Fitting a minibinder to a charged helical surface

How do you grip a surface that is largely content in water? Our target, a bAvd-like domain-containing protein from the PVC group, presents helices rich in charged side chains, interrupted by small nonpolar patches and glycines. A binder has to make up for the water it displaces.

Here is the target: MTTQPRPVLDIPIFHRIYDLYKLLHSYQTQIPKSERYTLWQKCENTTLALLEALIETSHQKGEDRAQTLYIISNKLDLLKVLIRLAKDTRTIDKPQYLEIQTVIQEVGRMIGGWIKSVPR

And here is the starting binder, 66 residues with two helices: SKREELEFLLRDFRDSFELMQEYIEEMSSSSSSSSSSSSTEKVLERVIDTMSELAREIVEVIRELA

Predicted structure:
């Protein structure tokens, strides 16, 4: 009998958020000490929380899954604000900010597509 | 629901619009050789394409709500 793979681990949104974490982490040693374990740690932890919530959706259906996708969307909005704050406080530079926000925008679009596909 | 779907689309559109503005500002303020900005231009084109797709989806959802 065939076993179906876990859908969340095989989908583009999981891979894109995985890439987002790697991108944020790649900047860690460049972050000033005053923000590294405060603002930047919050950015990384929020991204990890997105991955956790995505894995949770693989065990959910219907309304529960829809609610988890809303939670994911709200956490992405928080991350967008945190990244803008990081730019405004000069924790990261403008090119780093734009690169990160581009990935965030792509993830946001994937969430919207996923919400459309979840039966209620 | 279609209303929930619309909320996500509008959020995505807002985010894409803000990103577009940020890229335009970056291209304007980094005014050296025009050839050095080709990767930024490619990303901007992708963002604008995303906005166009979102606009069509928004219209479709609004029509279904009517």

All structures and outcomes here are computed, and experiments might disagree. Every swap is in the binder, and each mutant is compared with the reference, the best design so far.

1. Modelled with the target, the Glu7→Asp, Glu53→Asp mutant seems no different as a binder. Both side chains shorten on their respective helices. Asp53 keeps the salt bridge to target Arg109, while Asp7 loses the hydrogen bond to target Tyr70, which appears dispensable. The reference stays.

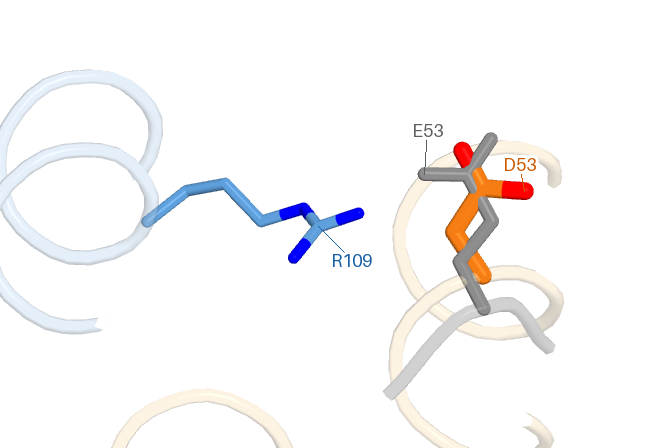
Glu53→Asp beside target Arg109, with the old side chain gray, the new one orange and target residues blue. In every panel, a dashed line is a polar contact in that particular model; the discussion ignores those that don't recur across predictions.

2. Should we make Leu19→Thr and Glu57→Ala, recognition is predicted to deteriorate sharply. The mutant has no reliable placement, and we drop it. Leu19, in the first helix, lay against target Gln101, Thr102 and Gln105, whereas Glu57 only grazed target Arg109. The lost leucine is the likelier cause.

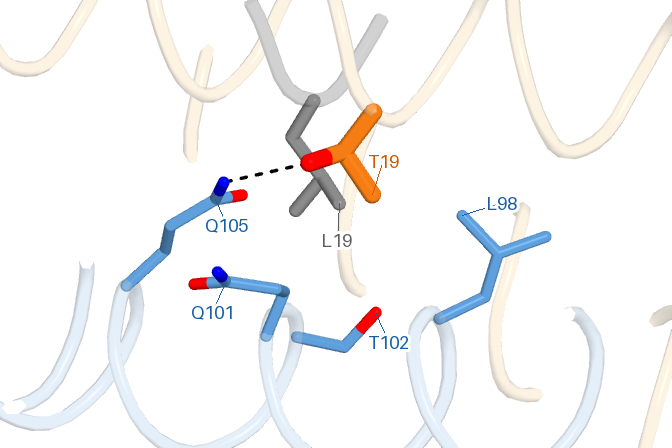
Leu19→Thr with target Leu98, Gln101, Thr102 and Gln105.

3. If Glu7→Asp with Thr50→Gly is tested, it should come out level with the reference, which we keep. Position 7 again lets go of target Tyr70, and glycine gives up most of the packing on target Arg109. New polar contacts from the first helix to target Lys80 and Gln105 may compensate.

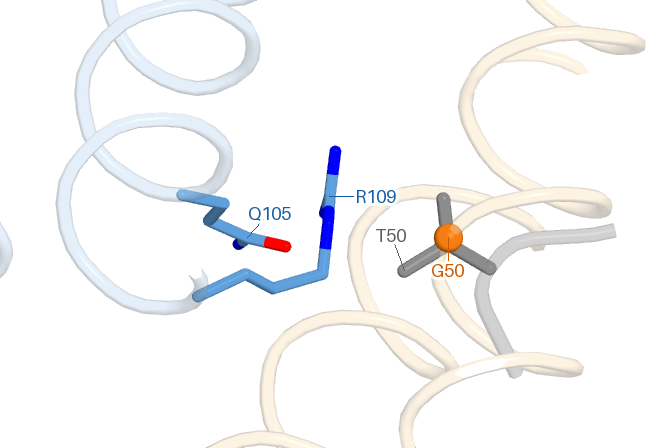
Thr50→Gly with target Gln105 and Arg109.

4. For Leu19→Ser with Thr50→Leu, the computed call is strongly unfavorable. We discard it, with no trustworthy structure to inspect. Twice now, a small polar residue at 19 accompanies a collapse, suggesting that the patch around target Thr102 needs nonpolar cover, though neither mutant isolates that swap.

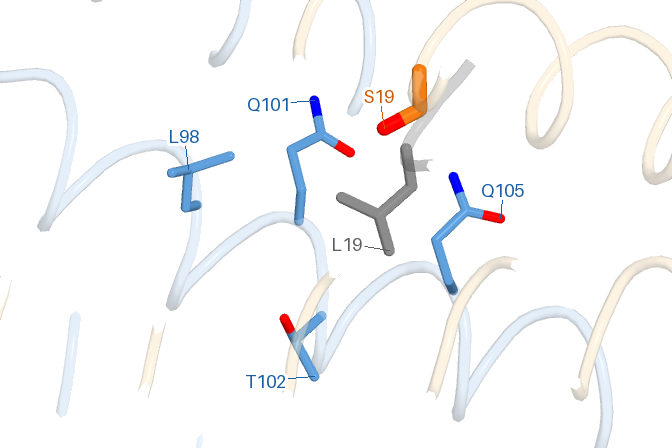
Leu19→Ser with target Leu98, Gln101, Thr102 and Gln105.

5. Assuming the binder acquires Lys2→Leu and Val43→Leu, we expect a more stable complex. Position 2 makes no lasting contact either way. In the second helix, Val43 only brushed target Thr102, but the longer leucine rests on target Glu99, and binder Val47 now meets Thr102. Closer packing plausibly helps, and this becomes the reference.

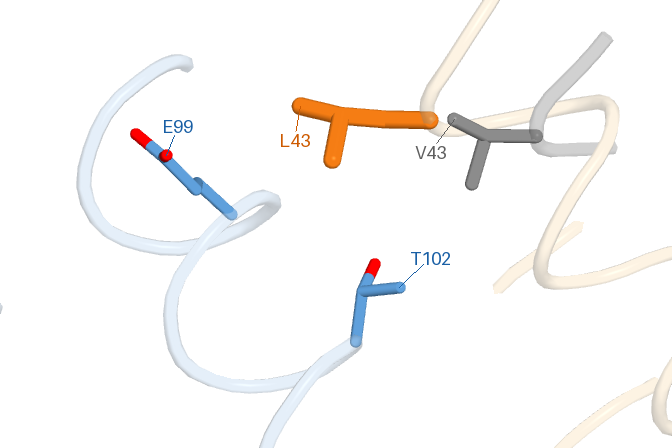
Val43→Leu with target Glu99 and Thr102.

6. The modelled Glu53→Tyr, Glu57→Arg mutant seems to bind much as before. Both salt bridges to target Arg109 go. Tyr53 still lies against that arginine, while Arg57 packs on target Lys116 despite their like charges. Added contacts elsewhere may balance the loss, and the reference stands.

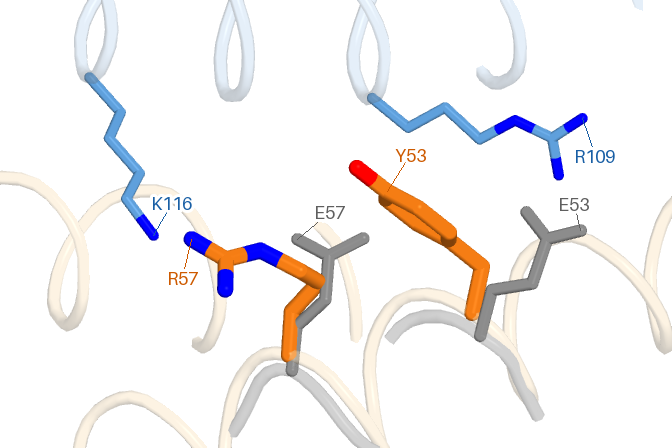
Glu53→Tyr and Glu57→Arg with target Arg109 and Lys116.

7. With Leu9→Tyr and Ser39→Arg, recognition is predicted to improve. Neither old residue held the target steadily. Now Tyr9 lies on target Gly112 and hydrogen-bonds to its backbone, which glycine leaves accessible, while Arg39 pairs with target Glu99. Either could outweigh the two salt bridges lost elsewhere, and we carry both forward.

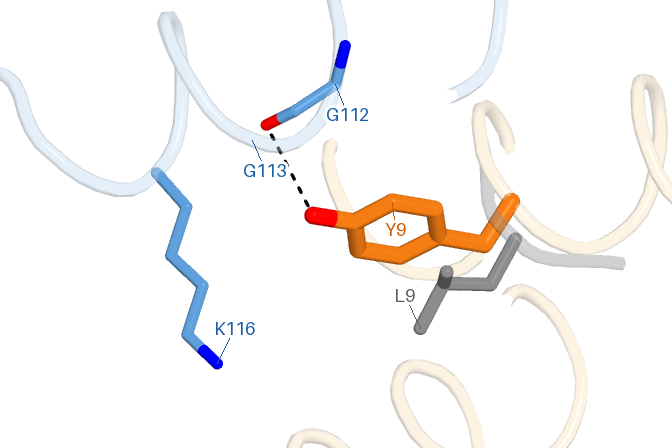
Leu9→Tyr with target Gly112, Gly113 and Lys116.

8. Test Phe8→Tyr with Val47→Ile, and it should fall behind the reference, so we leave it. Tyr8 keeps the ring's contacts with target Ile111 and Gly112, adding Ser73 and a hydrogen bond to the Gly108 backbone. Position 47 shifts from target Thr102 to Gln105. These contacts do not clearly explain the decline.

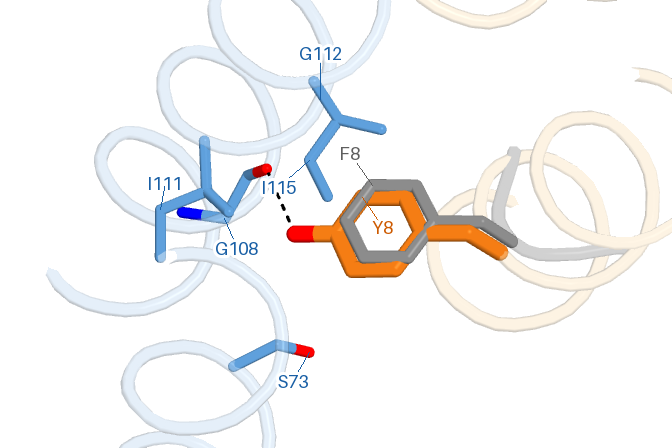
Phe8→Tyr with target Ser73, Gly108, Ile111, Gly112 and Ile115.

9. The predicted verdict on Tyr9→Trp with Arg46→Asn is very unfavorable. Tryptophan still covers target Gly112 but loses the backbone hydrogen bond. Asparagine, short and neutral, gives up the salt bridge and packing with target Glu106. We cannot divide the blame, and keep neither swap.

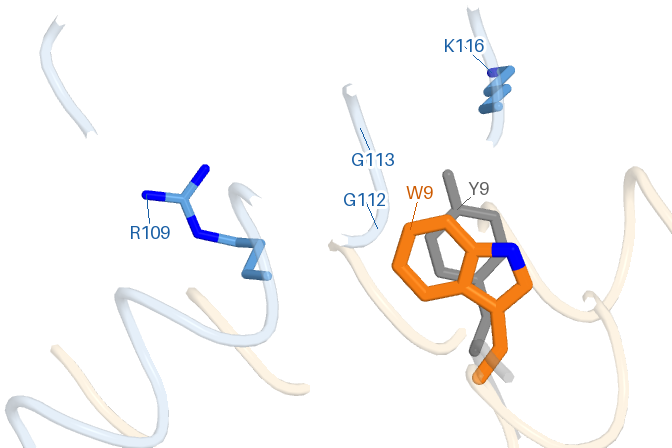
Tyr9→Trp with target Arg109, Gly112, Gly113 and Lys116.

10. Given Tyr23→Leu, Glu26→Tyr and Glu57→Trp, the complex is expected to be more stable. Leu23 sheds its hydrogen bonds but stays on target Leu98. Tyr26 adds target Pro95 to its contacts with Lys94 and Leu98. Trp57 trades a salt bridge to target Lys116 for broad packing across Arg109, Gly112, Gly113 and Lys116. Flat rings can cover both glycines and the hydrocarbon stems of basic residues, which may explain the gain. This is our new reference.

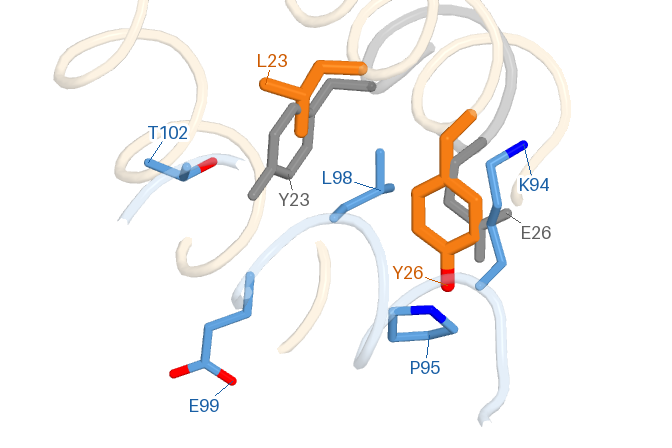
Glu26→Tyr and Tyr23→Leu with target Lys94, Pro95, Leu98, Glu99 and Thr102.

11. The Phe8→Tyr, Thr50→Val mutant seems, in the model, a stronger binder, and becomes the reference. Tyr8 keeps its packing and again bonds to the backbone of target Gly108. Val50 gives up a hydrogen bond to target Arg109 but packs against Gln105, Glu106 and Arg109. Notice that the same tyrosine appeared in mutant 8, so the accompanying swap or the changed background evidently matters.

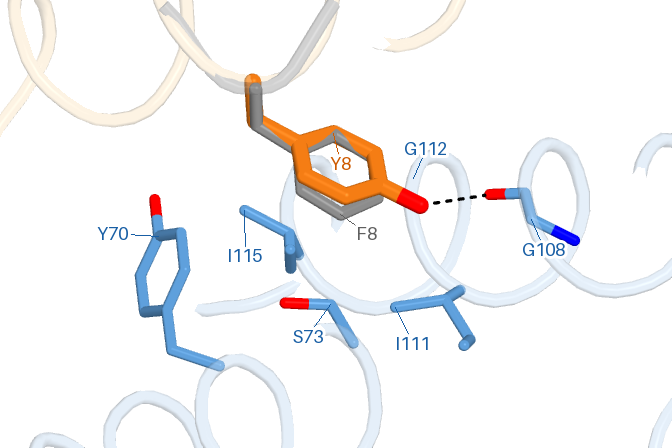
Phe8→Tyr with target Tyr70, Ser73, Gly108, Ile111, Gly112 and Ile115.

12. Should we introduce Asp15→Tyr, Glu18→Pro and Leu23→Ser, predicted recognition deteriorates badly. No dependable complex emerges, and we keep the reference. The old residues paired with target Lys80 and Arg84 and covered Leu98. All three roles are removed, and proline may also disrupt the first helix.

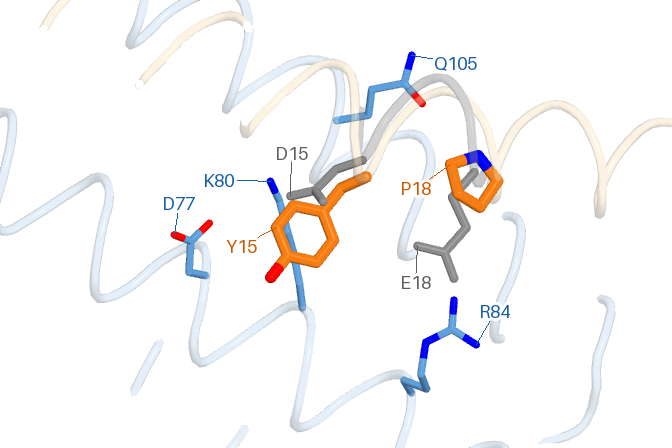
Asp15→Tyr and Glu18→Pro with target Asp77, Lys80, Arg84 and Gln105.

13. If tested, Glu22→Met with Tyr26→Phe should finish far behind the reference, so we set it aside. Glu22 paired with target Arg84 and hydrogen-bonded to Tyr97, neither of which methionine can reproduce. Tyr26 covered the target's Pro95 patch. Neither replacement holds a steady contact. Losing the charge is the more drastic change, but its effect is not isolated.

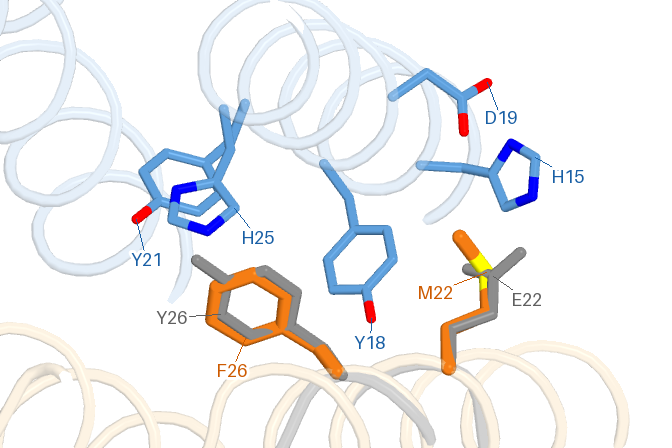
Glu22→Met and Tyr26→Phe, with the old binder laid onto the new pose, near target His15, Tyr18, Asp19, Tyr21 and His25.

14. For Asp12→His with Glu64→Gln, the computed call is neutral. Histidine replaces the salt bridge to target Lys80 with a hydrogen bond and engages Gln105 more fully. Near the binder's end, Gln64 releases target Arg120. Neither charge seems essential, and the reference is unchanged.

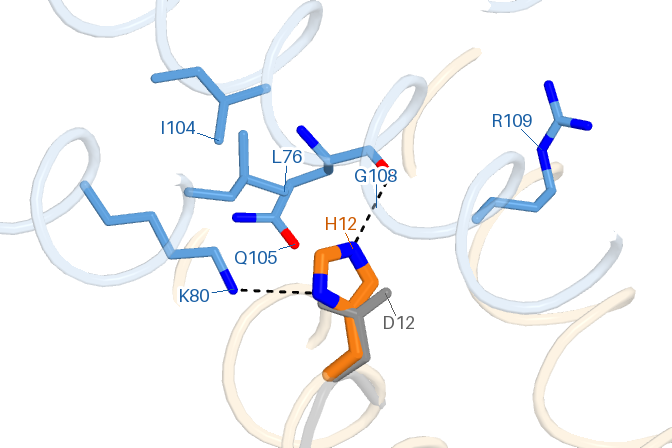
Asp12→His with target Leu76, Lys80, Ile104, Gln105, Gly108 and Arg109.

15. Assuming Glu5→Val, Glu18→Val and Leu43→Glu, we expect a far less stable complex. Its arrangement is too uncertain to read, and we drop it. The valines cannot keep the salt bridges to target Arg120 and Arg84, while Glu43 would put negative charge beside target Leu98 and Glu99. Any of these could contribute.

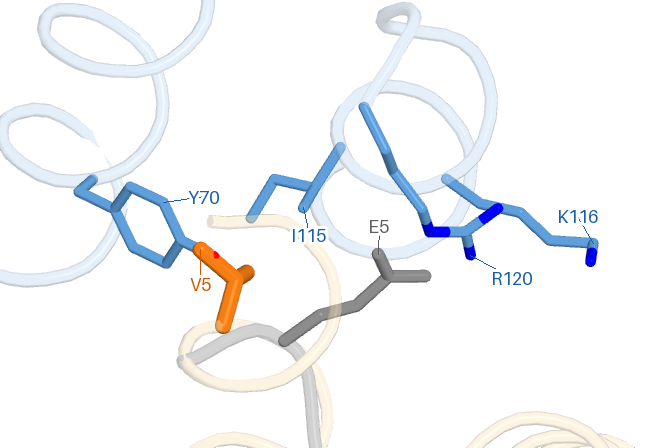
Glu5→Val, laid onto the earlier design's pose, with target Tyr70, Ile115, Lys116 and Arg120.

16. As modelled, the Glu5→Leu, Ser32→Pro mutant seems to bind no differently. Leu5 loses the salt bridge to target Arg120 but keeps the backbone bond to Tyr70 and packs on Ile115 and Lys116. Position 32, in the loop, has no steady contact either way. Position 5 apparently need not be acidic. The reference holds.

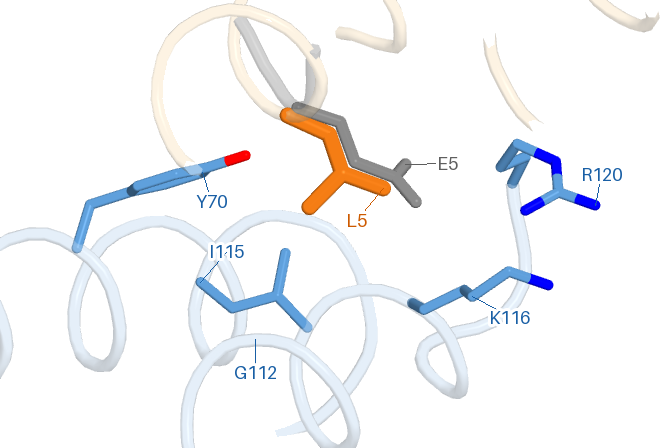
Glu5→Leu with target Tyr70, Gly112, Ile115, Lys116 and Arg120.

17. Make Glu5→Trp, Glu53→Tyr and Trp57→Tyr, and recognition is predicted to worsen greatly. Trp5 packs on target Ile115 and Lys116 but loses the links to Tyr70 and Arg120. Tyr53 stays on target Arg109, while Tyr57 disengages. The bulk at 5 may unseat this end of the binder, though all three swaps remain suspects. We keep none.

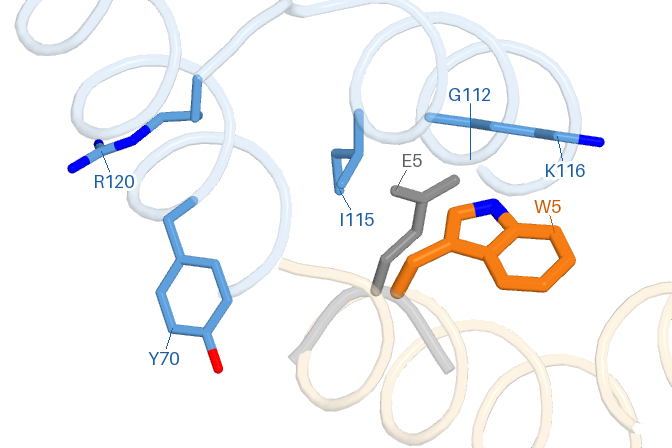
Glu5→Trp with target Tyr70, Gly112, Ile115, Lys116 and Arg120.

18. Put to the test, Glu4→Arg with Asp49→Glu should tie with the reference, which stays. Where Glu4 only skimmed target Tyr70, arginine packs on it and hydrogen-bonds to Gln67. Position 49 remains unengaged. Extra contacts at the rim bring no evident gain here.

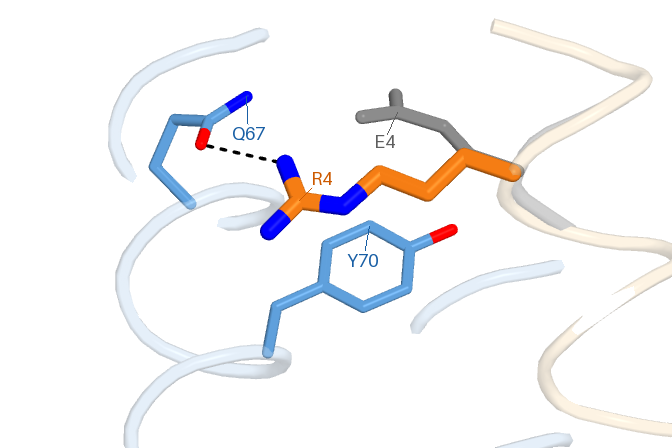
Glu4→Arg with target Gln67 and Tyr70.

19. For Glu5→Leu, Tyr9→Leu and Trp57→Asp, the predicted call is neutral, leaving the reference in place. Leu5 again packs on target Ile115 and Lys116. Leu9 loses the hydrogen bond and nearly all contact with target Gly112, while Asp57 exchanges broad coverage for a salt bridge to Lys116. So neither ring appears indispensable, perhaps because the new contacts compensate.

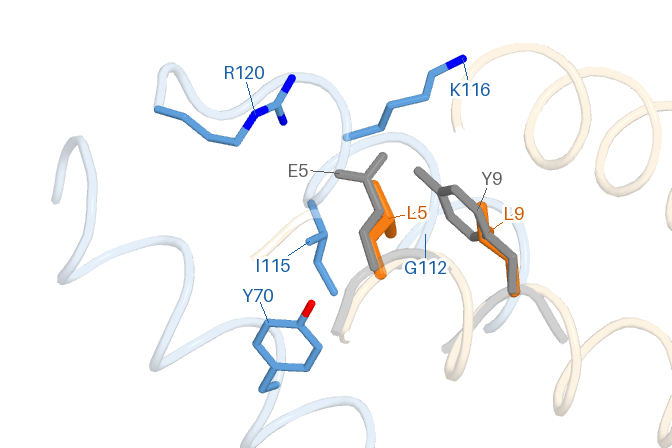
Glu5→Leu and Tyr9→Leu with target Tyr70, Gly112, Ile115, Lys116 and Arg120.

The best design overall is mutant 11, which also carries the swaps of mutants 5, 7 and 10. Its modelled interface is confident, and it is predicted to bind far better than the start.

Its sequence is: SLREELEYYLRDFRDSFELMQELIEYMSSSSSSSSSSSRTEKLLERVIDVMSELARWIVEVIRELA

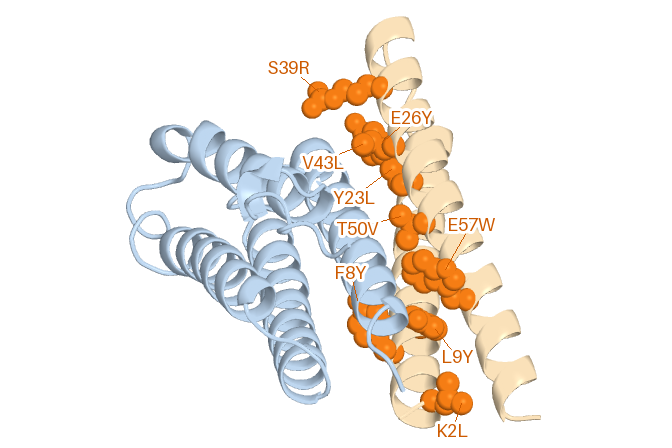
The final complex, with the target pale blue, the binder pale orange and side chains that differ from the start as orange spheres.

So what does this target want? Remembering that swaps always came in groups, the predictions favor nonpolar cover around target Leu98 and Thr102, supplied by binder Leu19, Leu23, Tyr26, Leu43 and Val47, with Val50 alongside. They favor complementary charges around that patch: binder Glu18 and Glu22 toward target Arg84, and binder Arg39 and Arg46 toward target Glu99 and Glu106.

Over the target's glycines, the favored design places Tyr8, Tyr9 and Trp57, with the tyrosines bonding to exposed backbone. This region admits alternatives, however, including leucine at 5 and 9 together with aspartate at 57. Binder positions 4, 7, 12, 53 and 64 also look flexible.

The predictions argue against small polar residues at 19 or 23, an acid at 43, proline within the first helix, and removing the charges at 18, 22 or 46. Tryptophan at 5 or 9 also calls for caution.